# Fitting two helices to a STAS/SEC14 domain

Our subject is a row of strands, edged by loops, on a STAS/SEC14 domain-containing protein from Flammeovirgaceae. Hydrophobic side chains fill much of this surface, with charged and polar ones around them. Across it lies a 63-residue minibinder with two helices.

Here is the target: MKEKRTILFAGDTITIVVHEALALMEVIYYGFTTMEEFKKAWEIILDSDLNQIKVEKMLLDQNFMHVKHEAFSWWMDNWYPRASKKFNFFGNKNIAIVAAVNFVADFQTKEDVMKIRSKCPKLKVEIFGNYDSAVRWLKK

And here is the starting binder: SAELRRILRQFERRAARFERERDRYFRENPGSPNAREVRRYFRAQIGFQRYFIRIVEELLEDE

Co-folded model of the target and the binder:
């Protein structure tokens, strides 16, 4: 049986893939991302009906992520609170993050993970050194 | 659909661009001390585009 996959967003430096049978969303970074593109990608996620699609797992592949410092603040202070209200998405969900090789991005992601864990203790967020480890953990 | 074919061409062009940039880098920097890291970078970038291409091709087959 072929797994159904769709492209929710096809940007210059970010692509979002939904695996419907796995209830999984992948957000994959592969370039130098402007604030405009970063916001556009995450606004599309917010505009989707993730509860109707029943996304239960998220993989954030940040291995080659290059975003402006302000992207992390915008996400934590603006996007996350709106998404939390709209979807109850981050309740008892699993989020796997593939660590960025860029040490500044990696450090800021770890800071945001600590803030998320403090705000939403039911959310299972883990950081991995590679894609295969992250996927293996999500499939448990 | 026209949107899926547009997305497919976008990913194909980007894969080809990364291949050209990889080849240019090694042509311009023979004996680079960063060769291993640069190969890993380009392999990953091209791999992402090929992964997306496969997904779009599957979607086009289902139409």
């Amino acid at each position: 049986m072929k797994e159904k996959r769709t492209i929710l967003f096809a940007g210059d430096t970010i692509t979002i893939v939904v695996h419907e049978a796995l209830a999984l969303m992948e957000v994959i970074y592969y370039g130098f991302t402007t604030m405009e593109e970063f916001k556009k990608a995450w606004e599309i996620i917010l505009d989707s009906d993730l509860n109707q699609i029943k996304v239960e797992k998220m993989l954030l592949d940040q291995n080659f992520m290059h975003v402006k410092h302000e992207a992390f603040s915008w996400w934590m202070d603006n996007w996350y609170p709106r998404a939390s209200k709209k979807f109850n998405f981050f309740g008892n969900k699993n989020i796997a993050i593939v660590a960025a090789v860029n040490f500044v991005a990696d450090f800021q992601t770890k800071e945001d993970v600590m803030k998320i864990r403090s705000k939403c203790p039911k959310l299972k967020v883990e950081i991995f050194g590679n894609y295969d480890s992250a996927v293996r953990w999500l499939k448990k | 659909s026209a949107e899926l074919r547009r997305i497919l061409r976008q990913f194909e062009r980007r894969a080809a661009r990364f291949e050209r940039e990889r080849d240019r880098y090694f042509r311009e920097n023979p004996g680079s001390p960063n060769a291993r890291e640069v190969r890993r970078y380009f392999r990953a970038q091209i791999g992402f585009q090929r992964y997306f291409i496969r997904i779009v091709e599957e979607l086009l087959e289902d139409e």

The binder's second helix makes most of the contacts. Its F48, Y51, F52 and I55 cover a patch formed by target V17, I28 and Y30, while its ends reach target F64 and R5. The first helix meets target A10 and D12.

All structures and binding effects here are computed, and only experiments could confirm them. We build each mutant from the best design so far, the baseline, and compare the two.

## 1. F18Y and Y51M

Predicted affinity after F18Y and Y51M stands far below the baseline's. Binder F18 has no stable contact, but Y51 hydrogen-bonds to target H19 and E26 and rests against I28. Methionine has neither the ring nor the hydroxyl, making it the likelier cause, though the mutant cannot be placed reliably on the target. We keep the starting design.

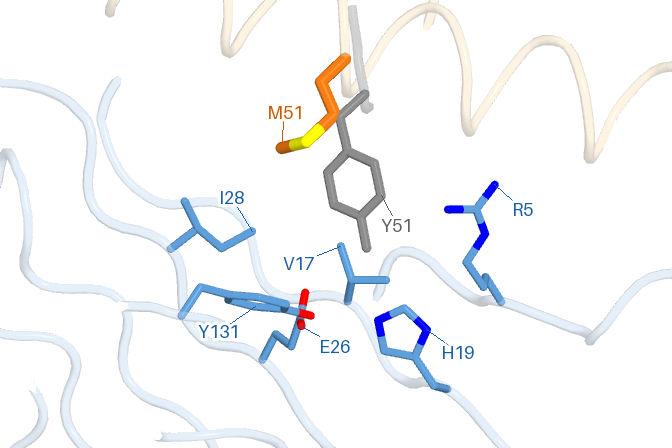
Y51M near target H19, E26 and I28, with the old side chain gray, the new one orange and target residues blue. The close-ups each come from a single predicted structure, whose polar contacts are dashed; some don't hold up in repeat predictions, and the text doesn't count them.

## 2. Y41R and V56E

In the model, Y41R and V56E render the binder much less sticky. Binder Y41 normally lies against target F64, and V56 grazes target I7. Both replacements bring charge beside hydrophobic groups, a plausible cost, but we have no trustworthy bound structure to check.

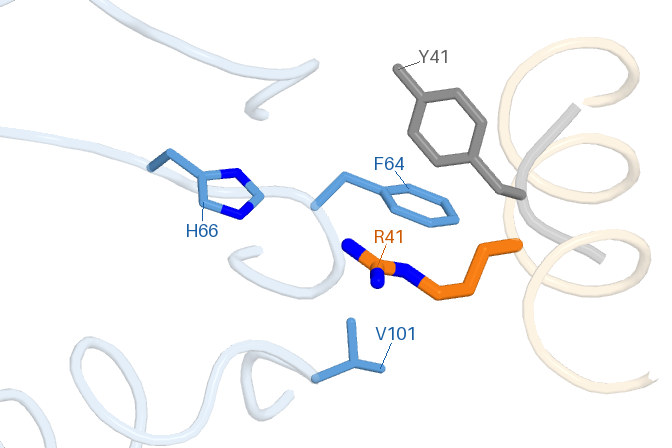
Y41R beside target F64, H66 and V101.

## 3. Q49W and Y51T

Q49W with Y51T raises a flag for a large predicted loss of affinity. Binder Q49 only brushes target Y30, and tryptophan may be too bulky there. Threonine at 51 keeps a hydroxyl but is probably too short to reach target H19 and E26. How this mutant would sit is unresolved.

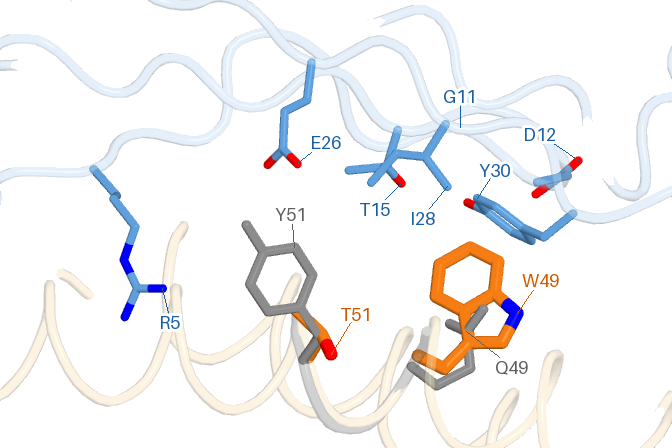
Y51T and Q49W laid onto the earlier design's pose, near target E26, I28 and Y30.

## 4. Q45I, Y51N and I55Y

If we introduce Q45I, Y51N and I55Y, we expect far looser binding. These disturb binder Q45 on target Y30, binder Y51 at target H19 and E26, and binder I55 among target R5, I7 and V17. No convincing complex emerges, and we cannot divide the blame.

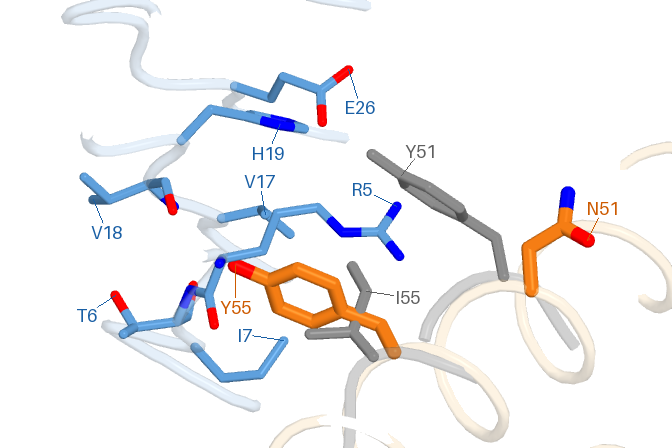
I55Y and Y51N overlaid on the earlier design's pose, with target R5, I7, V17, H19 and E26.

## 5. R54W and V56Y

R54W with V56Y appears to impair predicted binding severely. Binder R54 sits near target R5, so removing its positive charge might relieve repulsion, and binder V56 hardly meets target I7. Two large rings may simply not fit, but without a dependable pose, the contacts leave this unexplained.

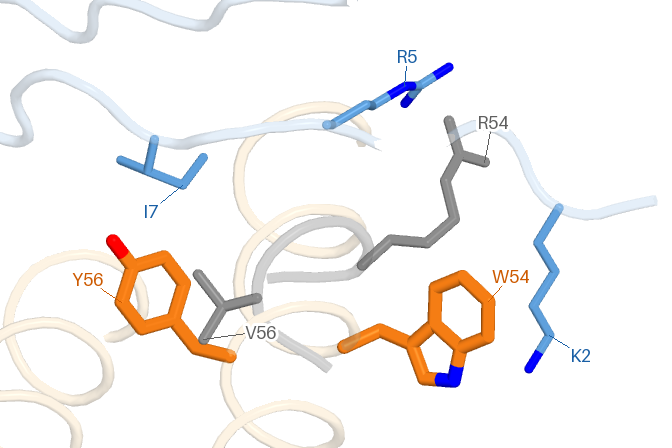
V56Y and R54W near target K2, R5 and I7.

## 6. I55V and L59Q

For the I55V and L59Q mutant, we'd expect stronger binding than the baseline's. The smaller valine keeps isoleucine's contacts with target R5, I7 and V17 and adds T6. Glutamine at 59 touches target T6 as leucine does, and its amide also hydrogen-bonds to the backbone of target I7. Nearby, binder Y51 gains contact with target V17.

A closer fit and a polar partner for the strand's backbone may both contribute. We carry both replacements forward as the new baseline.

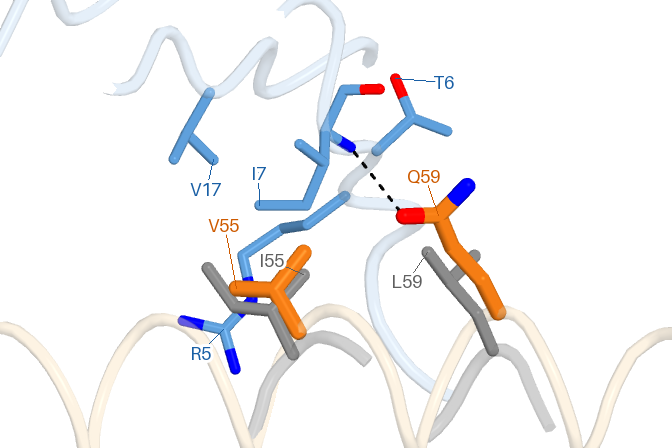
I55V and L59Q against target R5, T6, I7 and V17.

## 7. F18W, N34R and Y51N

Computed affinity after F18W, N34R and Y51N falls far below the baseline's. Binder positions 18 and 34 make no lasting contact before or after. Asparagine at 51 finds a hydrogen bond to target R5, but gives up those to H19 and E26, along with the packing against V17, E26 and I28. Binder R14 also slips off target Y30. Losing the tyrosine is the most direct explanation.

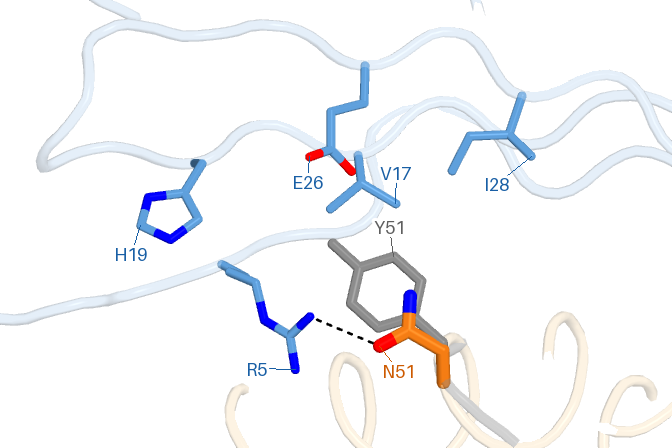
Y51N among target R5, V17, H19, E26 and I28.

## 8. R14A and Y41F

R14A and Y41F are predicted to make the binder less sticky. Phenylalanine at 41 preserves the contact with target F64. Alanine at 14, however, loses arginine's salt bridge to target D12 and its packing against D12 and Y30, which probably matters more. Binder Q45 also loses a hydrogen bond to the backbone of target Y30, and new bonds from binder Q10 to the target backbone evidently do not compensate.

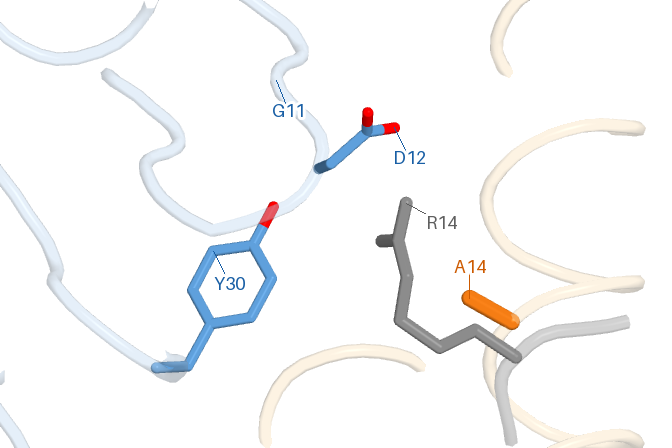
R14A beside target G11, D12 and Y30.

## 9. F11V, F48Y and Q59F

The forecast for F11V, F48Y and Q59F is a steep loss of affinity. Valine shrinks the side chain resting on target A10, tyrosine adds a hydroxyl near target I28, Y30 and F64, and phenylalanine removes the amide that bonds to the backbone of target I7. With the mutant's placement uncertain, any of these could matter.

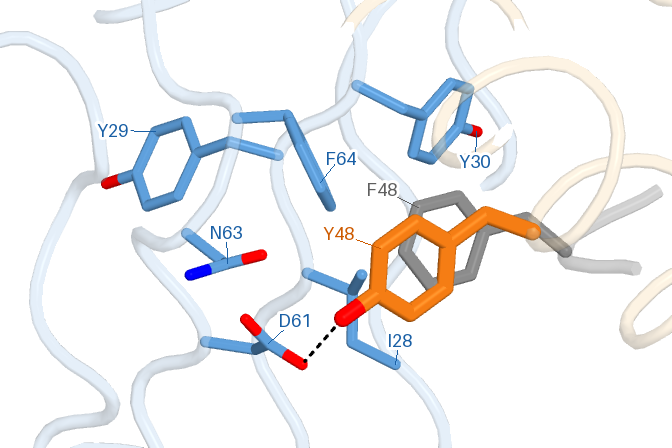
F48Y near target I28, Y30, D61 and F64.

## 10. F48V and Q59T

If we make F48V and Q59T, the model gives us much looser binding. Binder F48 spans target I28, Y30 and F64, whereas valine reaches only Y30. Threonine at 59 loses the backbone bond to target I7. Despite some gains elsewhere, binder Q45, Y51 and F52 each lose an interaction too, suggesting that the shorter side chains unsettle the helix's fit.

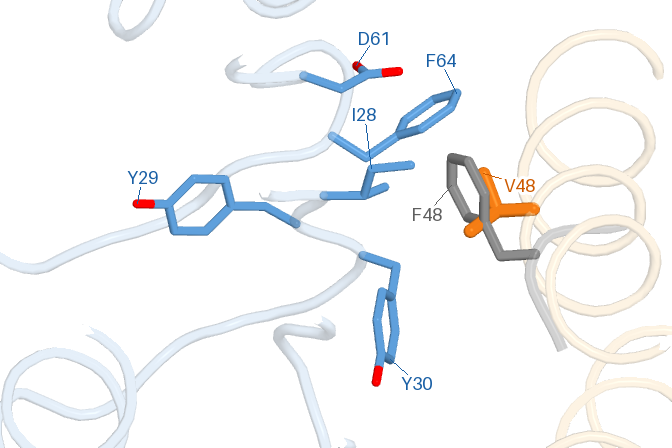
F48V facing target I28, Y30 and F64.

## 11. I7Y, Q10F and V55Q

Together, I7Y, Q10F and V55Q appear to damage modelled binding badly, leaving no reliable pose. Binder I7 rests on target A10 and binder Q10 skims the adjoining loop, so rings there may crowd the surface. Glutamine at 55 puts a polar group where valine meets hydrophobic target I7 and V17, another possible cost.

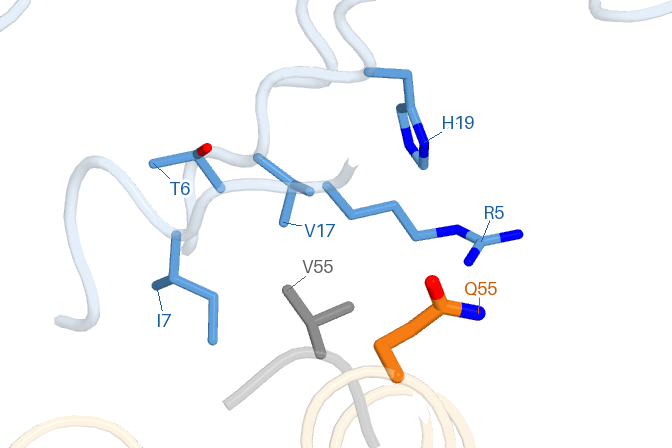
V55Q beside target R5, T6, I7 and V17.

## 12. F48Y, V55I and Q59A

For F48Y, V55I and Q59A, we'd expect binding roughly on par with the baseline's. Tyrosine keeps the ring's contacts and adds a hydrogen bond to target D61. Isoleucine touches the same residues as valine, while alanine at 59 lets go of target T6 and I7.

A gain may be offsetting a loss. The result also suggests that F48Y alone does not explain mutant 9. The baseline stays.

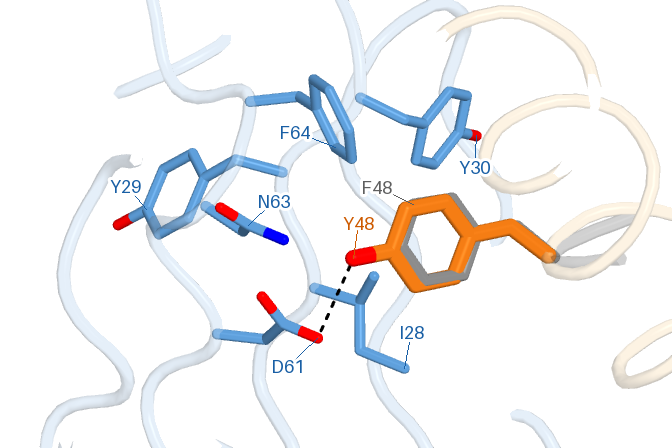
F48Y with target I28, Y30, D61 and F64.

## 13. A44E, V55I and Q59L

Predicted affinity after A44E, V55I and Q59L stands below the baseline's. Positions 55 and 59 return to their starting residues, losing contact with target T6 and the backbone bond to target I7. Glutamate at 44 still touches target F64, but binder F48 loses target Y30 and F64. The larger, charged side chain may disturb that cluster, although the reversions could explain the decline themselves.

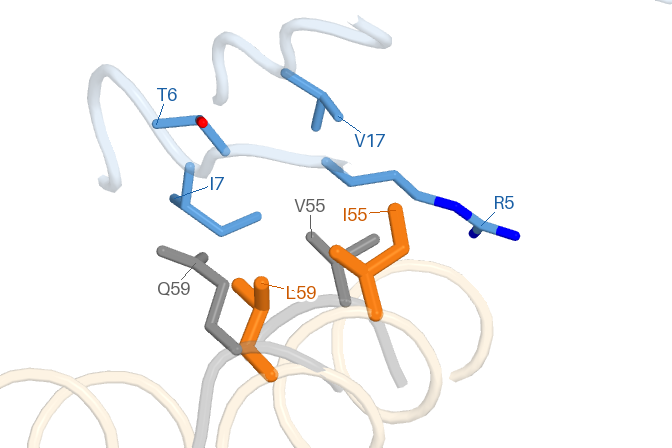
V55I and Q59L along target R5, T6, I7 and V17.

## 14. Q10M, R40Y and V56A

In the model, Q10M, R40Y and V56A render the binder stickier. Binder R40 has no regular partner, but tyrosine there hydrogen-bonds to target N63 and leans on F64. Methionine at 10 turns a glancing touch into packing against target A10, while alanine at 56 eases away from target I7. Binder R14 also gains hydrogen bonds to target Y30 and the G11 backbone.

Wider coverage at the edges of the site plausibly explains the gain. All three replacements enter the baseline.

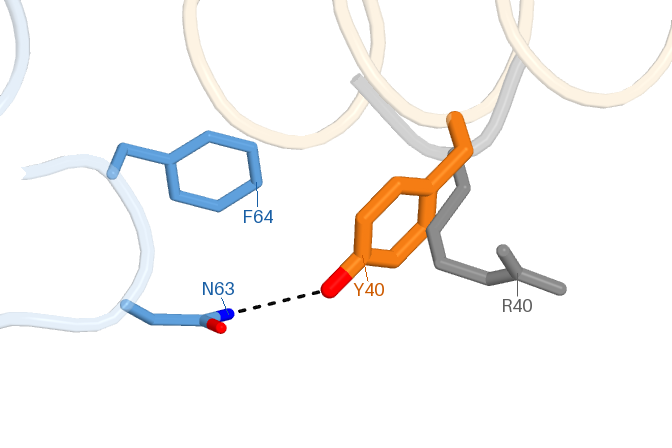
R40Y beside target N63 and F64.

## 15. R14H, V38A and F48H

R14H, V38A and F48H register as a predicted affinity gain. Histidine at 48 gives up target Y30 but stays against I28 and F64 and hydrogen-bonds to D61. Histidine at 14 still touches target D12, without arginine's salt bridge and hydrogen bonds. Position 38 remains off the interface.

As mutant 12 suggests, a ring with a hydrogen-bond donor seems to suit position 48, though its effect is not isolated. This becomes our baseline.

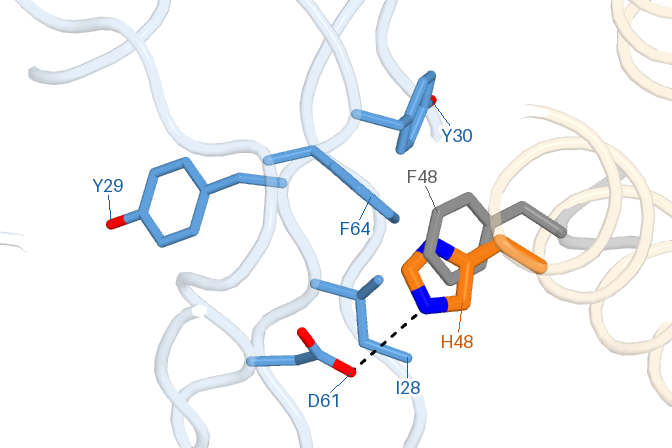
F48H among target I28, Y30, D61 and F64.

## 16. M10Y and V55Y

If we introduce M10Y and V55Y, we expect far looser binding. Binder M10 lies against target A10 and G11, and binder V55 nestles among target R5, T6, I7 and V17. No credible bound arrangement appears, just as in mutant 4, which also has tyrosine at 55. Crowding there is a reasonable guess.

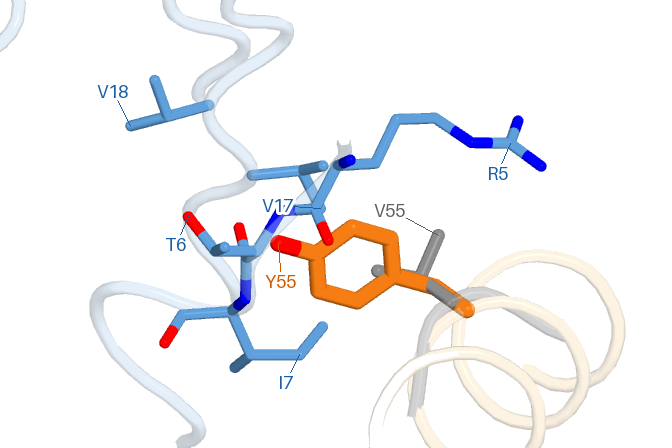
V55Y superimposed on the earlier design's pose, near target R5, T6, I7 and V17.

## 17. A44T and Q45N

A44T with Q45N appears to have little effect on predicted binding. Threonine maintains alanine's contact with target F64. The shorter asparagine loses glutamine's bond to the backbone of target Y30 and only grazes Y30 and F64, while binder Y40 gains packing against target N63. That backbone bond may be dispensable, or its loss compensated. We keep the baseline.

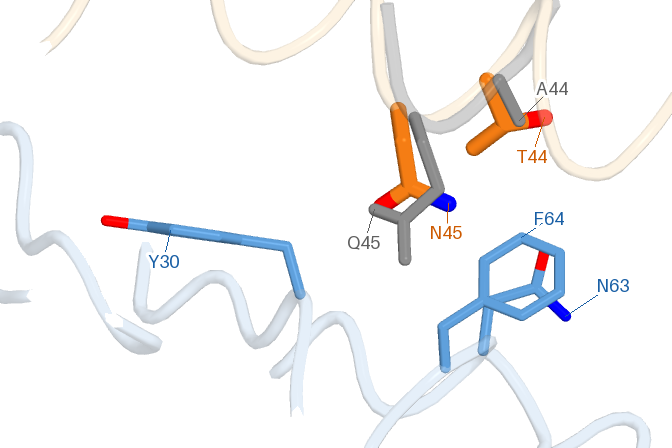
Q45N and A44T near target Y30, N63 and F64.

## 18. R43E, Q45N and Y51N

For R43E, Q45N and Y51N, we'd expect weaker binding than the baseline's. Position 43 has no stable contact either way, and asparagine at 45 retains only target F64. Asparagine at 51 again trades tyrosine's whole network for a hydrogen bond to target R5. Since Q45N is tolerated in mutant 17, suspicion falls on Y51N.

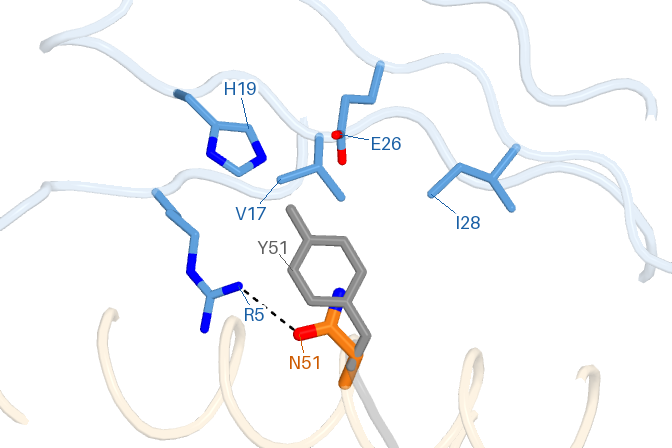
Y51N with target R5, V17, H19, E26 and I28.

## What this target wants

The best design is mutant 15, predicted to bind far better than the start, with a confidently modelled interface. It carries Q10M, R14H, V38A, R40Y, F48H, I55V, V56A and L59Q.

Its sequence is: SAELRRILRMFERHAARFERERDRYFRENPGSPNAREARYYFRAQIGHQRYFIRVAEEQLEDE

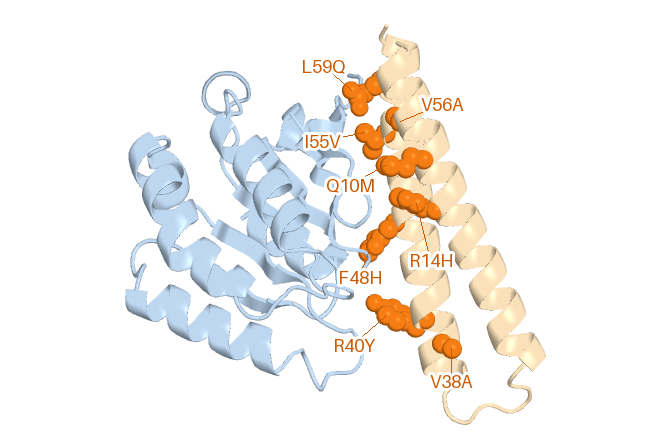
The final complex, with the target pale blue, the binder pale orange and side chains that differ from the start as orange spheres.

The predictions favor a core of rings on the binder's second helix. Tyrosine at 51 covers target V17 and I28 while bonding to H19 and E26. Every mutant lacking it fares worse, though always alongside other changes. Position 48 suits a ring, perhaps best one that can bond to target D61. Binder F52, never varied, covers target T15, V17, I28 and Y30.

Around that core, the favored combinations have a compact hydrophobic residue at 55, glutamine at 59 for the backbone of target I7, tyrosine at 40 for target N63 and F64, and methionine at 10 for target A10. At 14, either arginine or histidine keeps contact with target D12.

The predictions argue against replacing binder Y51, shrinking 48 to valine or 14 to alanine, and putting tyrosine or glutamine at 55. More tentatively, they discourage charge at 41 or 44, beside target F64, and bulk or charge at 56. Overall, they favor side chains that cover the hydrophobic patch while offering hydrogen bonds to its polar rim.